# Side-chain swaps in a nanobody directed at glycine cleavage system protein H

The target was glycine cleavage system protein H from *Nocardia thailandica*.

Target sequence: MPADLQYTKDHLWVRTEPQGSVTIGITDYGQQLLGDIVELVLPSIGAPVQAGSTGFEVSAVAGYRSFDAPVDGAVAETNPEAFRSPGAVDESPYDTWLLRVEPWCPLTGLLGAAEYQALVEADSRV

Starting nanobody, numbered sequentially along the chain: EVQLVESGGGLVQAGGSLRLSCVASGITLGGNPLAWYRQPPGNERDWVATIYGSRTYYADSVKGRFTVSRDNAKNTLYLQMNSLEPEDTATYYCWDIPNRIWGQGTLVTVSS

Folding the sequences together gives this model.
């Protein structure tokens, strides 16, 4: 997993861009847990997202999963390639961003790469 | 006490206009990101519009008909609704995003 990203316990990766926007996707481990992804339900551009509340949803063969937004902000962009071809998340999870957010608050509660790796290792032993 | 109070709802004919207000007390709205949502009868709450700094965003169903604005001197968020349609019938709520506060709602009924 990339060392320069931040992570959530819900298996999102988060990249802070130089201009301050935040790019969000699903980690490699997160997409493995979902199985084959059928559809991404992404929020509308301009809509608010909030930390601790549903930011987007995924339909996979096994069912439906909500992902909480990692940050408070307005949706600035959604990735049309990911929406058109959800399987790209399975193939190249760290190159397949889902949404970009213009944050209104500093990011808090995110994991660094080493901390996230430890979480994945503990979880995958079960 | 921290409150958001919406007003300006009522019964209006299709094609008409209404201006909703959301007045804050106990907090300053300032430059906070603020939103309007609506809940049609028997349905879930849907996003309508967001204002963030000088930027405004609208749901596709209201673009070109609704305008969100704020007046910081009056600590008030507005929603100007033009060319109203029966599908706009809903209870309208304002949402102060950083403070996580909903208003009580104001009912808009658009008759044919």
């Amino acid at each position: 997993m990339p060392a320069d990203l931040q992570y959530t316990k819900d298996h999102l990766w988060v990249r802070t861009e130089p201009q301050g926007s935040v790019t969000i996707g699903i980690t490699d481990y997160g997409q493995q847990l979902l199985g084959d992804i059928v559809e991404l339900v992404l929020p509308s551009i301009g809509a608010p997202v909030q930390a601790g509340s549903t930011g987007f949803e995924v339909s996979a063969v096994a069912g439906y999963r909500s992902f909480d937004a990692p940050v408070d902000g307005a949706v600035a962009e959604t990735n049309p390639e990911a929406f058109r071809s959800p399987g790209a998340v399975d193939e190249s999870p760290y190159d397949t961003w889902l949404l970009r957010v213009e944050p209104w608050c500093p990011l808090t509660g995110l994991l660094g790469a080493a901390e996230y790796q430890a979480l994945v290792e503990a979880d995958s032993r079960v | 006490e921290v409150q958001l109070v919406e007003s300006g709802g009522g019964l209006v004919q299709a094609g008409g206009s209404l201006r909703l207000s959301c007045v804050a007390s106990g907090i300053t709205l300032g430059g906070n990101p603020l939103a309007w949502y609506r809940q049609p009868p028997g349905n879930e709450r849907d996003w309508v519009a967001t204002i963030y700094g000088s930027r405004t965003y609208y749901a596709d169903s209201v673009k070109g008909r609704f305008t969100v604005s704020r007046d910081n001197a009056k600590n008030t968020l507005y929603l100007q609704m033009n060319s109203l349609e029966p599908e706009d019938t809903a209870t309208y709520y304002c949402w102060d995003i950083p403070n996580r506060i909903w208003g009580q709602g104001t009912l808009v009924t658009v008759s044919s």

All structures and binding effects described here were computed, and none was measured in an experiment.

## Round 1: Tyr52Arg

After Tyr52Arg, the predicted interface was far less stable than that of the reference, meaning the best design so far, here the starting nanobody. In CDR2, Tyr52 had rested against the target's Trp104, whereas the arginine variant could not be placed reliably. A flexible, charged side chain may have been a poor substitute for a ring at this aromatic contact.

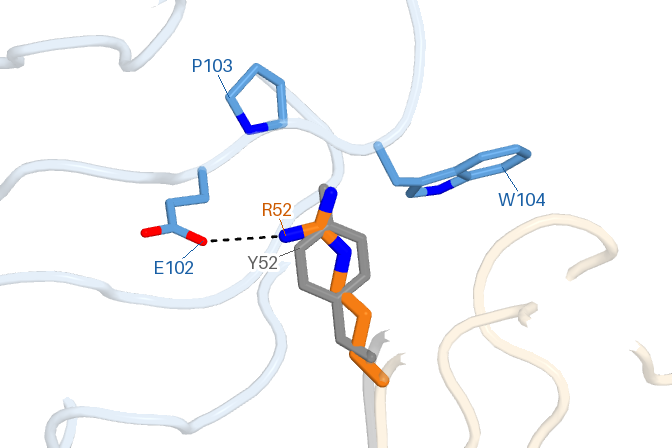
Tyr52Arg near the target's Glu102, Pro103 and Trp104, with the old side chain in gray, the new one in orange and target residues in blue. Only one of the repeated predictions is pictured each time, with dashes for its possible hydrogen bonds; some don't hold up in repeat predictions, and the text doesn't count them.

## Round 2: Tyr52Phe + Arg55Lys + Ile97Gly

Predicted binding after Tyr52Phe + Arg55Lys + Ile97Gly was better than that of the reference, and all three swaps were carried forward. In CDR2, the ring at 52 exchanged the target's Trp104 for Ala74 and Glu102, while Lys55 did not sustain the arginine's salt bridge to Glu102. In CDR3, Ile97 had lain against the target's Pro48, Gln50 and Trp104 and made a backbone hydrogen bond to Gln50; glycine only grazed Trp104.

The binder's Trp95 lost its own hydrogen bond to Gln50 but gained contact with Pro48 and Trp104, and its Tyr57 reached the target's Ile45. Removing the isoleucine may have let Trp95 settle closer, although no single swap could be credited.

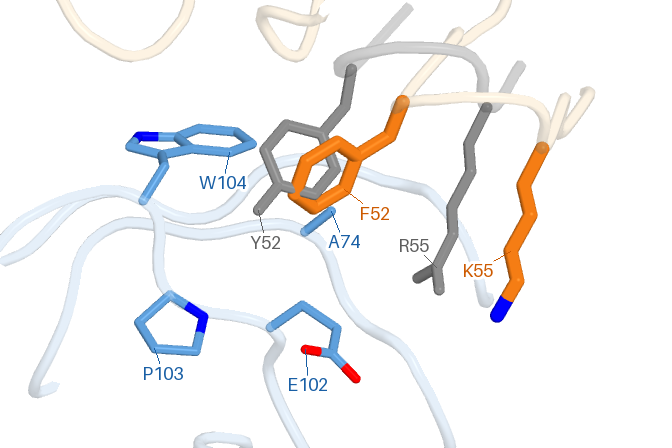
Tyr52Phe and Arg55Lys beside the target's Ala74, Glu102, Pro103 and Trp104.

## Round 3: Phe52Met + Gly97Leu + Arg100Phe

The binder with Phe52Met + Gly97Leu + Arg100Phe was expected to bind less avidly than the reference. Met52 kept the target's Glu102 but lost Ala74. In CDR3, Phe100 leaned on the target's Gln50 and could not replace the arginine's salt bridge to Asp72. Leu97 met the target's Pro48 and Trp104, the very contacts that the binder's Trp95 lost, suggesting that the two side chains competed for one surface.

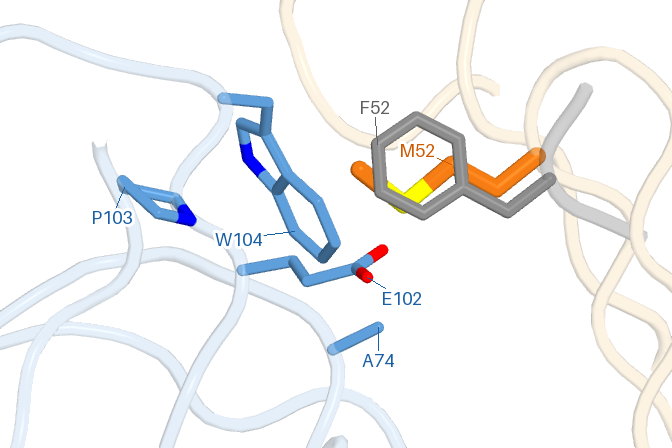
Phe52Met with the target's Ala74, Glu102, Pro103 and Trp104.

## Round 4: Gly97Phe

With Gly97Phe in place, the binder was predicted to underperform the reference by a wide margin. The glycine had made only a glancing contact with the target's Trp104, and the phenylalanine variant had no dependable binding geometry. Adding a ring may have disturbed CDR3, but there were no contacts from which to judge.

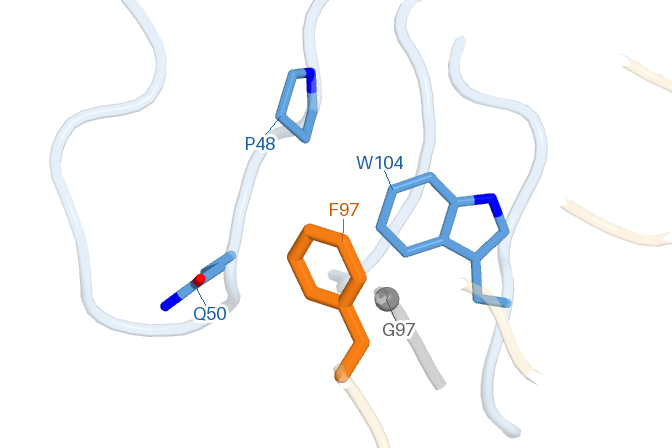
Gly97Phe near the target's Pro48, Gln50 and Trp104.

## Round 5: Pro33Ala + Pro98Ala + Arg100Ala

The modelled interface after Pro33Ala + Pro98Ala + Arg100Ala was much less stable, and no trustworthy complex emerged. The binder's Pro33 in CDR1 and Pro98 in CDR3 had both lain against the target's Trp104, while Arg100 had paired with Asp72. The swaps removed two backbone-restraining rings and a charge together, so their separate effects were unresolved.

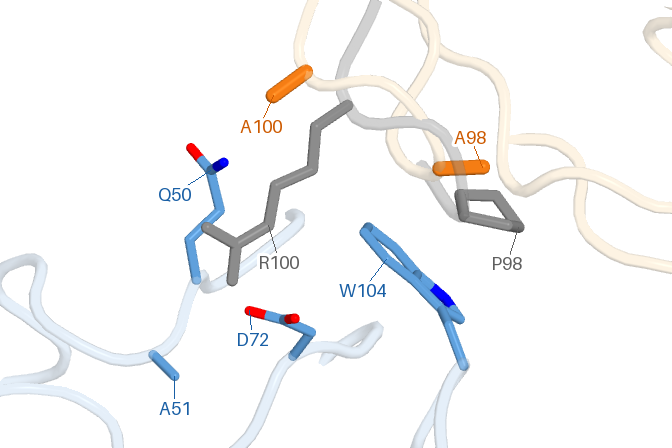
Arg100Ala and Pro98Ala with the target's Gln50, Ala51, Asp72 and Trp104.

## Round 6: Arg100Lys

Computed binding after Arg100Lys was worse than that of the reference. Lysine lay against the target's Asp72 and preserved the salt bridge, so the contacts did not explain the decline. Positive charge alone appeared insufficient, perhaps because arginine's broad guanidinium group offers more ways to hydrogen-bond than a single amine.

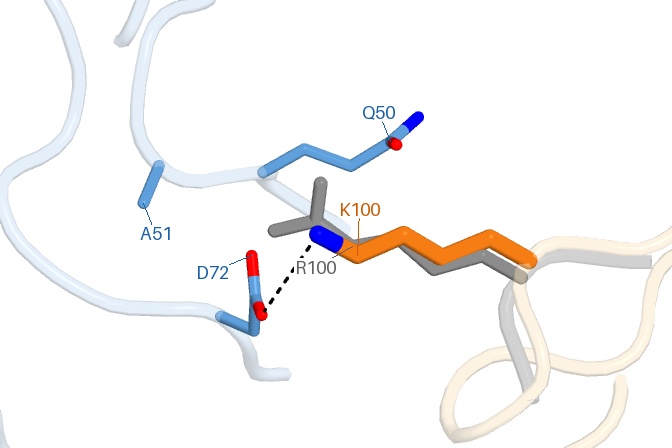
Arg100Lys beside the target's Gln50, Ala51 and Asp72.

## Round 7: Thr50Phe + Phe52Arg + Tyr57Phe

The binder carrying Thr50Phe + Phe52Arg + Tyr57Phe was predicted to bind far less avidly, and its position on the target was uncertain. These CDR2 swaps removed the hydroxyl of Thr50, which had hydrogen-bonded to the backbone of the target's Gly46, and that of Tyr57, whose side chain had covered Ile45 and Gly46. They also replaced the ring facing the target's Ala74 and Glu102 with arginine, a residue already disfavored at 52 in round 1.

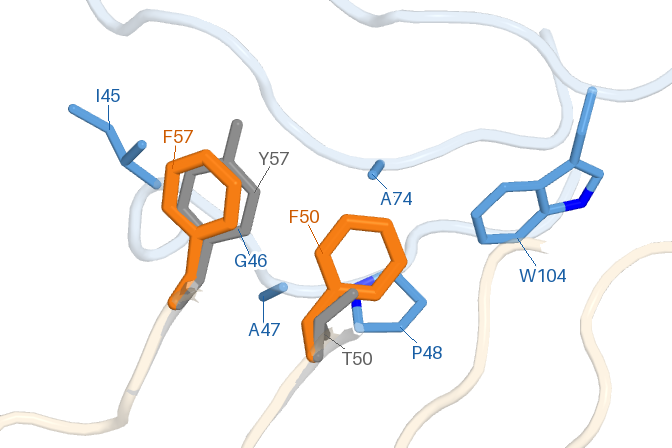
Thr50Phe and Tyr57Phe, laid onto the earlier design's pose, near the target's Ile45, Gly46, Ala47, Pro48, Ala74 and Trp104.

## Round 8: Ala35Arg + Phe52Tyr + Tyr57Phe

With Ala35Arg + Phe52Tyr + Tyr57Phe, the binder fell far short of the reference in the prediction and found no reliable placement. Ala35 in CDR1 had just brushed the target's Pro48, a nonpolar neighbor that probably offered little to a long, charged side chain. The other swaps added a hydroxyl beside the target's Ala74 and Glu102 and removed one near Ile45 and Gly46. Any of the three could have contributed.

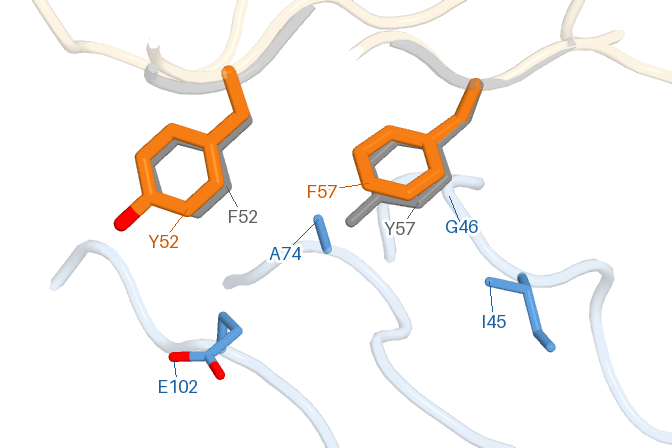
Phe52Tyr and Tyr57Phe, superposed on the earlier design's pose, with the target's Ile45, Gly46, Ala74 and Glu102.

## Round 9: Tyr57Leu + Gly97Ile + Arg100Met

Tyr57Leu + Gly97Ile + Arg100Met left the predicted interface much less stable, with no well-defined complex. The binder gave up its ring over the target's Ile45 and Gly46, regained bulk near Trp104 and lost the charge that had paired with Asp72. Isoleucine at 97 had been compatible with a bound pose in the starting design, so its return was unlikely to be the whole explanation.

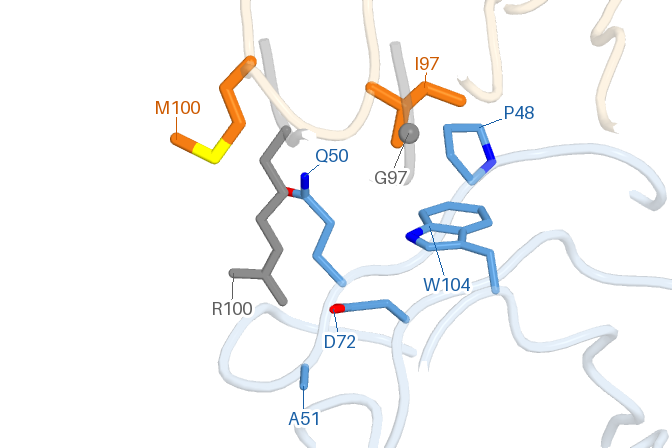
Gly97Ile and Arg100Met near the target's Pro48, Gln50, Ala51, Asp72 and Trp104.

## Round 10: Pro33Ala

Modelled binding after Pro33Ala was better than that of the reference, and the swap was retained. Alanine touched the target's Trp104 just as proline had, leaving no obvious explanation in the contacts. A smaller, less constrained residue may have let CDR1 fit the indole more comfortably. The result also suggested that the loss in round 5 had involved the swaps at 98 or 100.

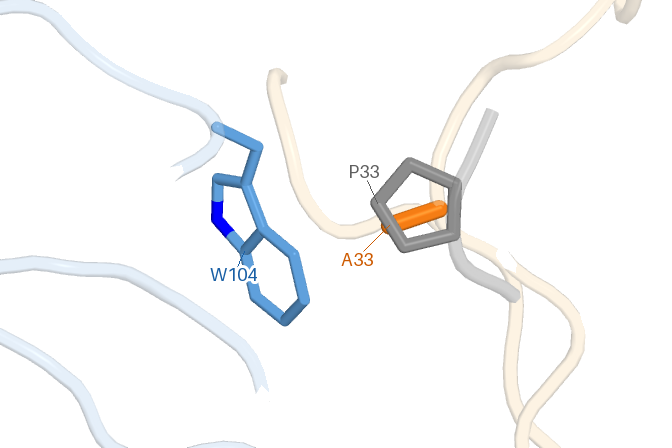
Pro33Ala against the target's Trp104.

## Round 11: Thr50Pro

The Thr50Pro binder was expected to bind far less avidly than the reference and could not be positioned with any certainty. Proline had no hydroxyl to maintain the threonine's hydrogen bond to the backbone of the target's Gly46. Its ring may also have distorted the binder's backbone at the start of CDR2.

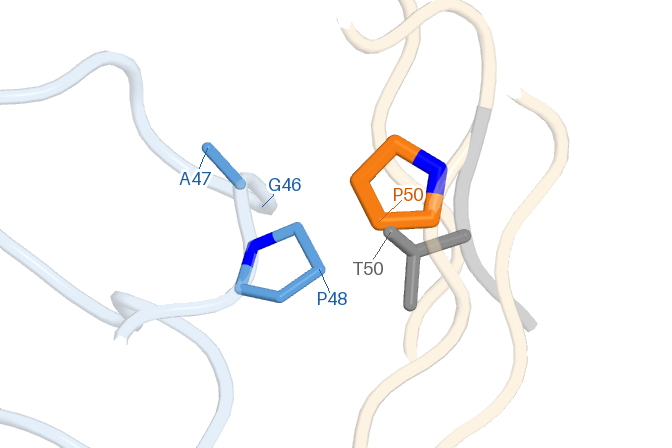
Thr50Pro, overlaid on the earlier design's pose, beside the target's Gly46, Ala47 and Pro48.

## Round 12: Ala33Leu + Phe52Ile + Arg100Leu

With Ala33Leu + Phe52Ile + Arg100Leu in place, the binder greatly underperformed the reference in the calculations. Leu33 extended beyond the target's Trp104 to Pro48, Gly73 and Ala74, and the binder's framework Trp47 gained Ile45. However, Phe52 had by then been resting on the target's Glu102 and Trp104, and isoleucine only skimmed these and their neighbors. Leu100 lost the salt bridge to the target's Asp72 and scarcely reached Gln50. The added nonpolar contact apparently did not offset these losses.

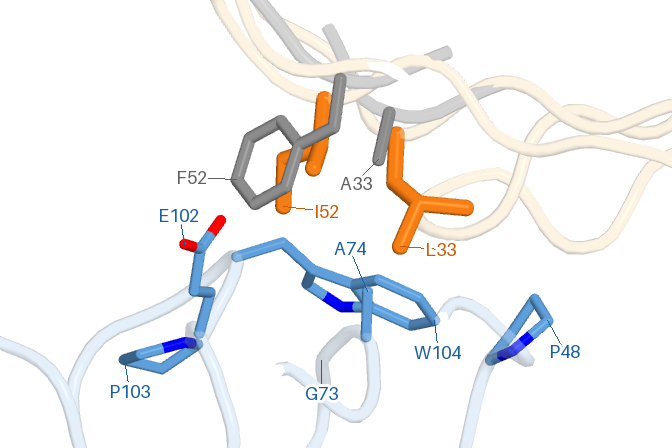
Phe52Ile and Ala33Leu with the target's Pro48, Gly73, Ala74, Glu102, Pro103 and Trp104.

## Round 13: Tyr57Phe

After Tyr57Phe alone, the computed interface was far less stable and the bound arrangement was unresolved. The tyrosine had lain over the target's Ile45 and Gly46 without an identified hydrogen bond, so its contacts did not account for the cost of losing one hydroxyl. This swap might have been enough to explain the declines in rounds 7 and 8.

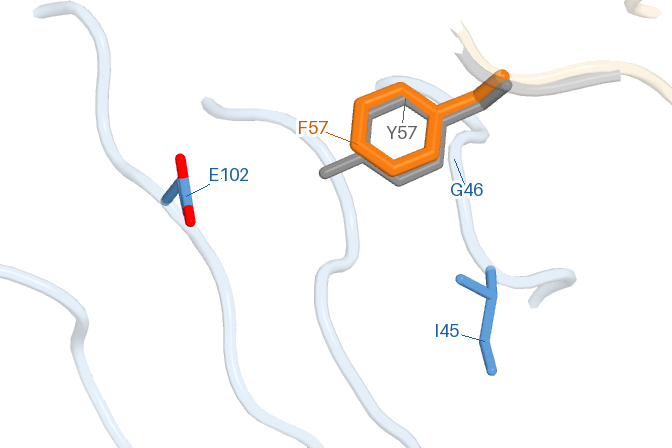
Tyr57Phe near the target's Ile45, Gly46 and Glu102.

## Round 14: Gly97Trp

Predicted binding after Gly97Trp was worse than that of the reference. Where glycine had hardly met the target's Trp104, the indole spread across Pro48, Gln50, Asp72 and Trp104. The binder's Thr50 also reached Trp104, and its Tyr57 gained Ala74 and a hydrogen bond to Glu102.

In exchange, Thr50 lost its bond to the target's Gly46 backbone, and the framework residues Tyr37 and Trp47 parted from the target's Pro48 and Ser44, respectively. Filling position 97 seemed to shift the binder at the expense of established contacts.

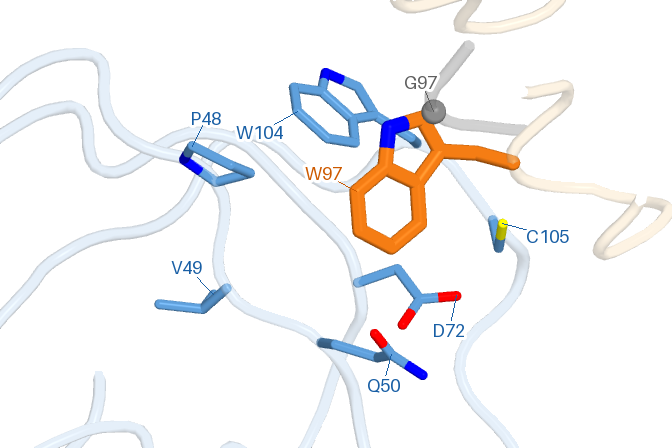
Gly97Trp among the target's Pro48, Val49, Gln50, Asp72, Trp104 and Cys105.

## Round 15: Tyr57Trp

The binder with Tyr57Trp was predicted to bind more avidly and became the reference. Tryptophan preserved the contacts with the target's Ile45 and Gly46 and extended to Ala74, while the binder's Phe52 gained Pro103. The broader ring probably covered these small and nonpolar residues more fully. The tyrosine hydroxyl was therefore not itself required, although both tyrosine and tryptophan offer greater reach than phenylalanine and a polar group that it lacks.

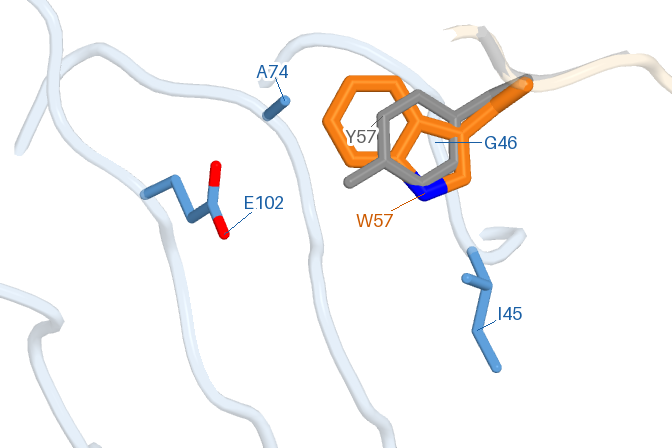
Tyr57Trp beside the target's Ile45, Gly46, Ala74 and Glu102.

## Round 16: Thr50Lys + Phe52Tyr + Arg100Ser

With Thr50Lys + Phe52Tyr + Arg100Ser, the modelled binder trailed the reference badly and yielded no credible complex. Lysine replaced the short hydrogen-bonding partner of the target's Gly46, and tyrosine added a hydroxyl to the ring lying on Glu102, Pro103 and Trp104. Serine was uncharged and probably too short to reproduce the arginine's contacts with the target's Gln50, Ala51 backbone and Asp72. The individual costs could not be separated.

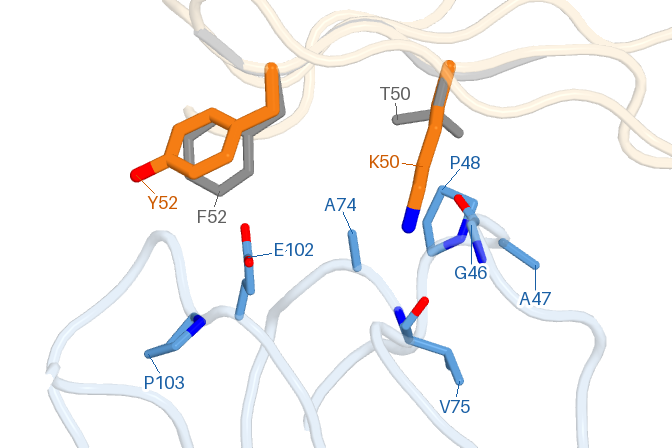
Thr50Lys and Phe52Tyr, placed on the earlier design's pose, near the target's Gly46, Ala47, Pro48, Ala74, Glu102 and Pro103.

## Round 17: Arg100Tyr

The predicted interface after Arg100Tyr was less stable than that of the reference. Tyrosine stayed against the target's Gln50 but made neither the hydrogen bond to the Ala51 backbone nor the salt bridge to Asp72. The binder's Trp95 also lost touch with Gln50. Together with the lysine result, this suggested that the site favored both the charge and the shape of arginine.

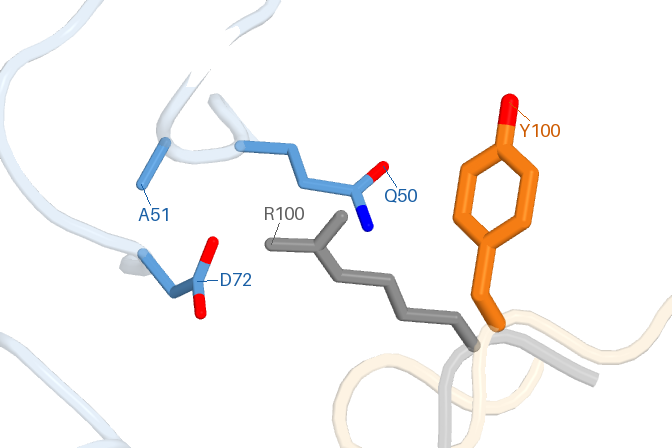
Arg100Tyr with the target's Gln50, Ala51 and Asp72.

## Round 18: Gly97Phe

Computed binding after Gly97Phe, now on a binder carrying Ala33 and Trp57, was far worse than that of the reference. The phenylalanine made fuller contact with the target's Trp104 than glycine had, but the binder adopted a different pose. The established arrangement apparently accommodated this ring poorly. Size alone was not the explanation, since the larger tryptophan had cost less in round 14.

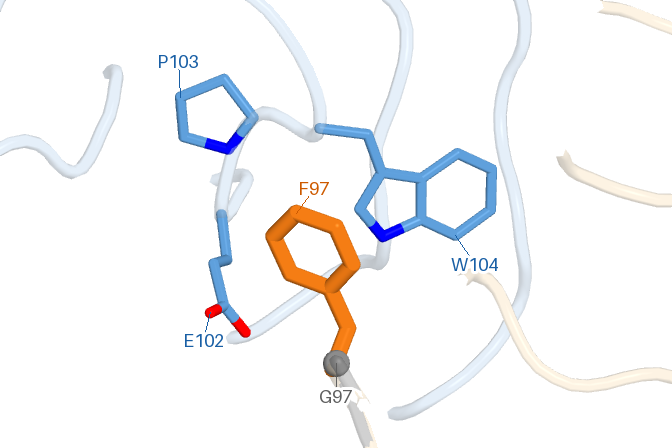
Gly97Phe, with the old binder laid onto the new pose, near the target's Glu102, Pro103 and Trp104.

## The design with Pro33Ala + Tyr52Phe + Arg55Lys + Tyr57Trp + Ile97Gly

The best design overall came from round 15. It was predicted to bind far better than the starting nanobody, and its interface was modelled with confidence.

Final sequence: EVQLVESGGGLVQAGGSLRLSCVASGITLGGNALAWYRQPPGNERDWVATIFGSKTWYADSVKGRFTVSRDNAKNTLYLQMNSLEPEDTATYYCWDGPNRIWGQGTLVTVSS

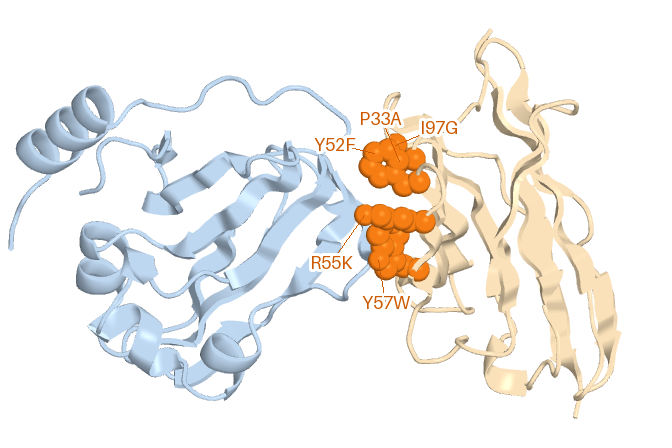
The whole final complex, with the target in pale blue, the binder in pale orange and the side chains that differ from the start as orange spheres.

The predictions favored a largely aromatic binder face over the target's stretch from Ser44 to Gln50. The framework's Trp47 covered target residues Ser44, Gly46, Ala47 and Pro48, and the binder's Tyr37 and Trp95 also met Pro48, with Trp95 extending to Gln50. Position 57 did best with tryptophan, spanning the target's Ile45, Gly46 and Ala74. Position 50 appeared to need a short hydrogen-bonding side chain for the target's Gly46 backbone, since every variant lacking the threonine fared much worse.

Around the target's Trp104, the favored binder residues were a small alanine at 33, phenylalanine at 52, tryptophan at 95 and proline at 98, with glycine leaving room at 97. Two salt bridges completed the final model. The binder's Lys55 paired with the target's Glu102, though that contact had been unsteady earlier and the swap was never tested alone. Its Arg100 paired with Asp72 while also engaging Gln50 and the Ala51 backbone.

The predictions argued against arginine at binder position 52, proline at 50, phenylalanine at 57, aromatic rings at 97 and replacement of Arg100, even by lysine. Added bulk was favored where it extended the existing contacts, as at 57, and disfavored where it displaced them.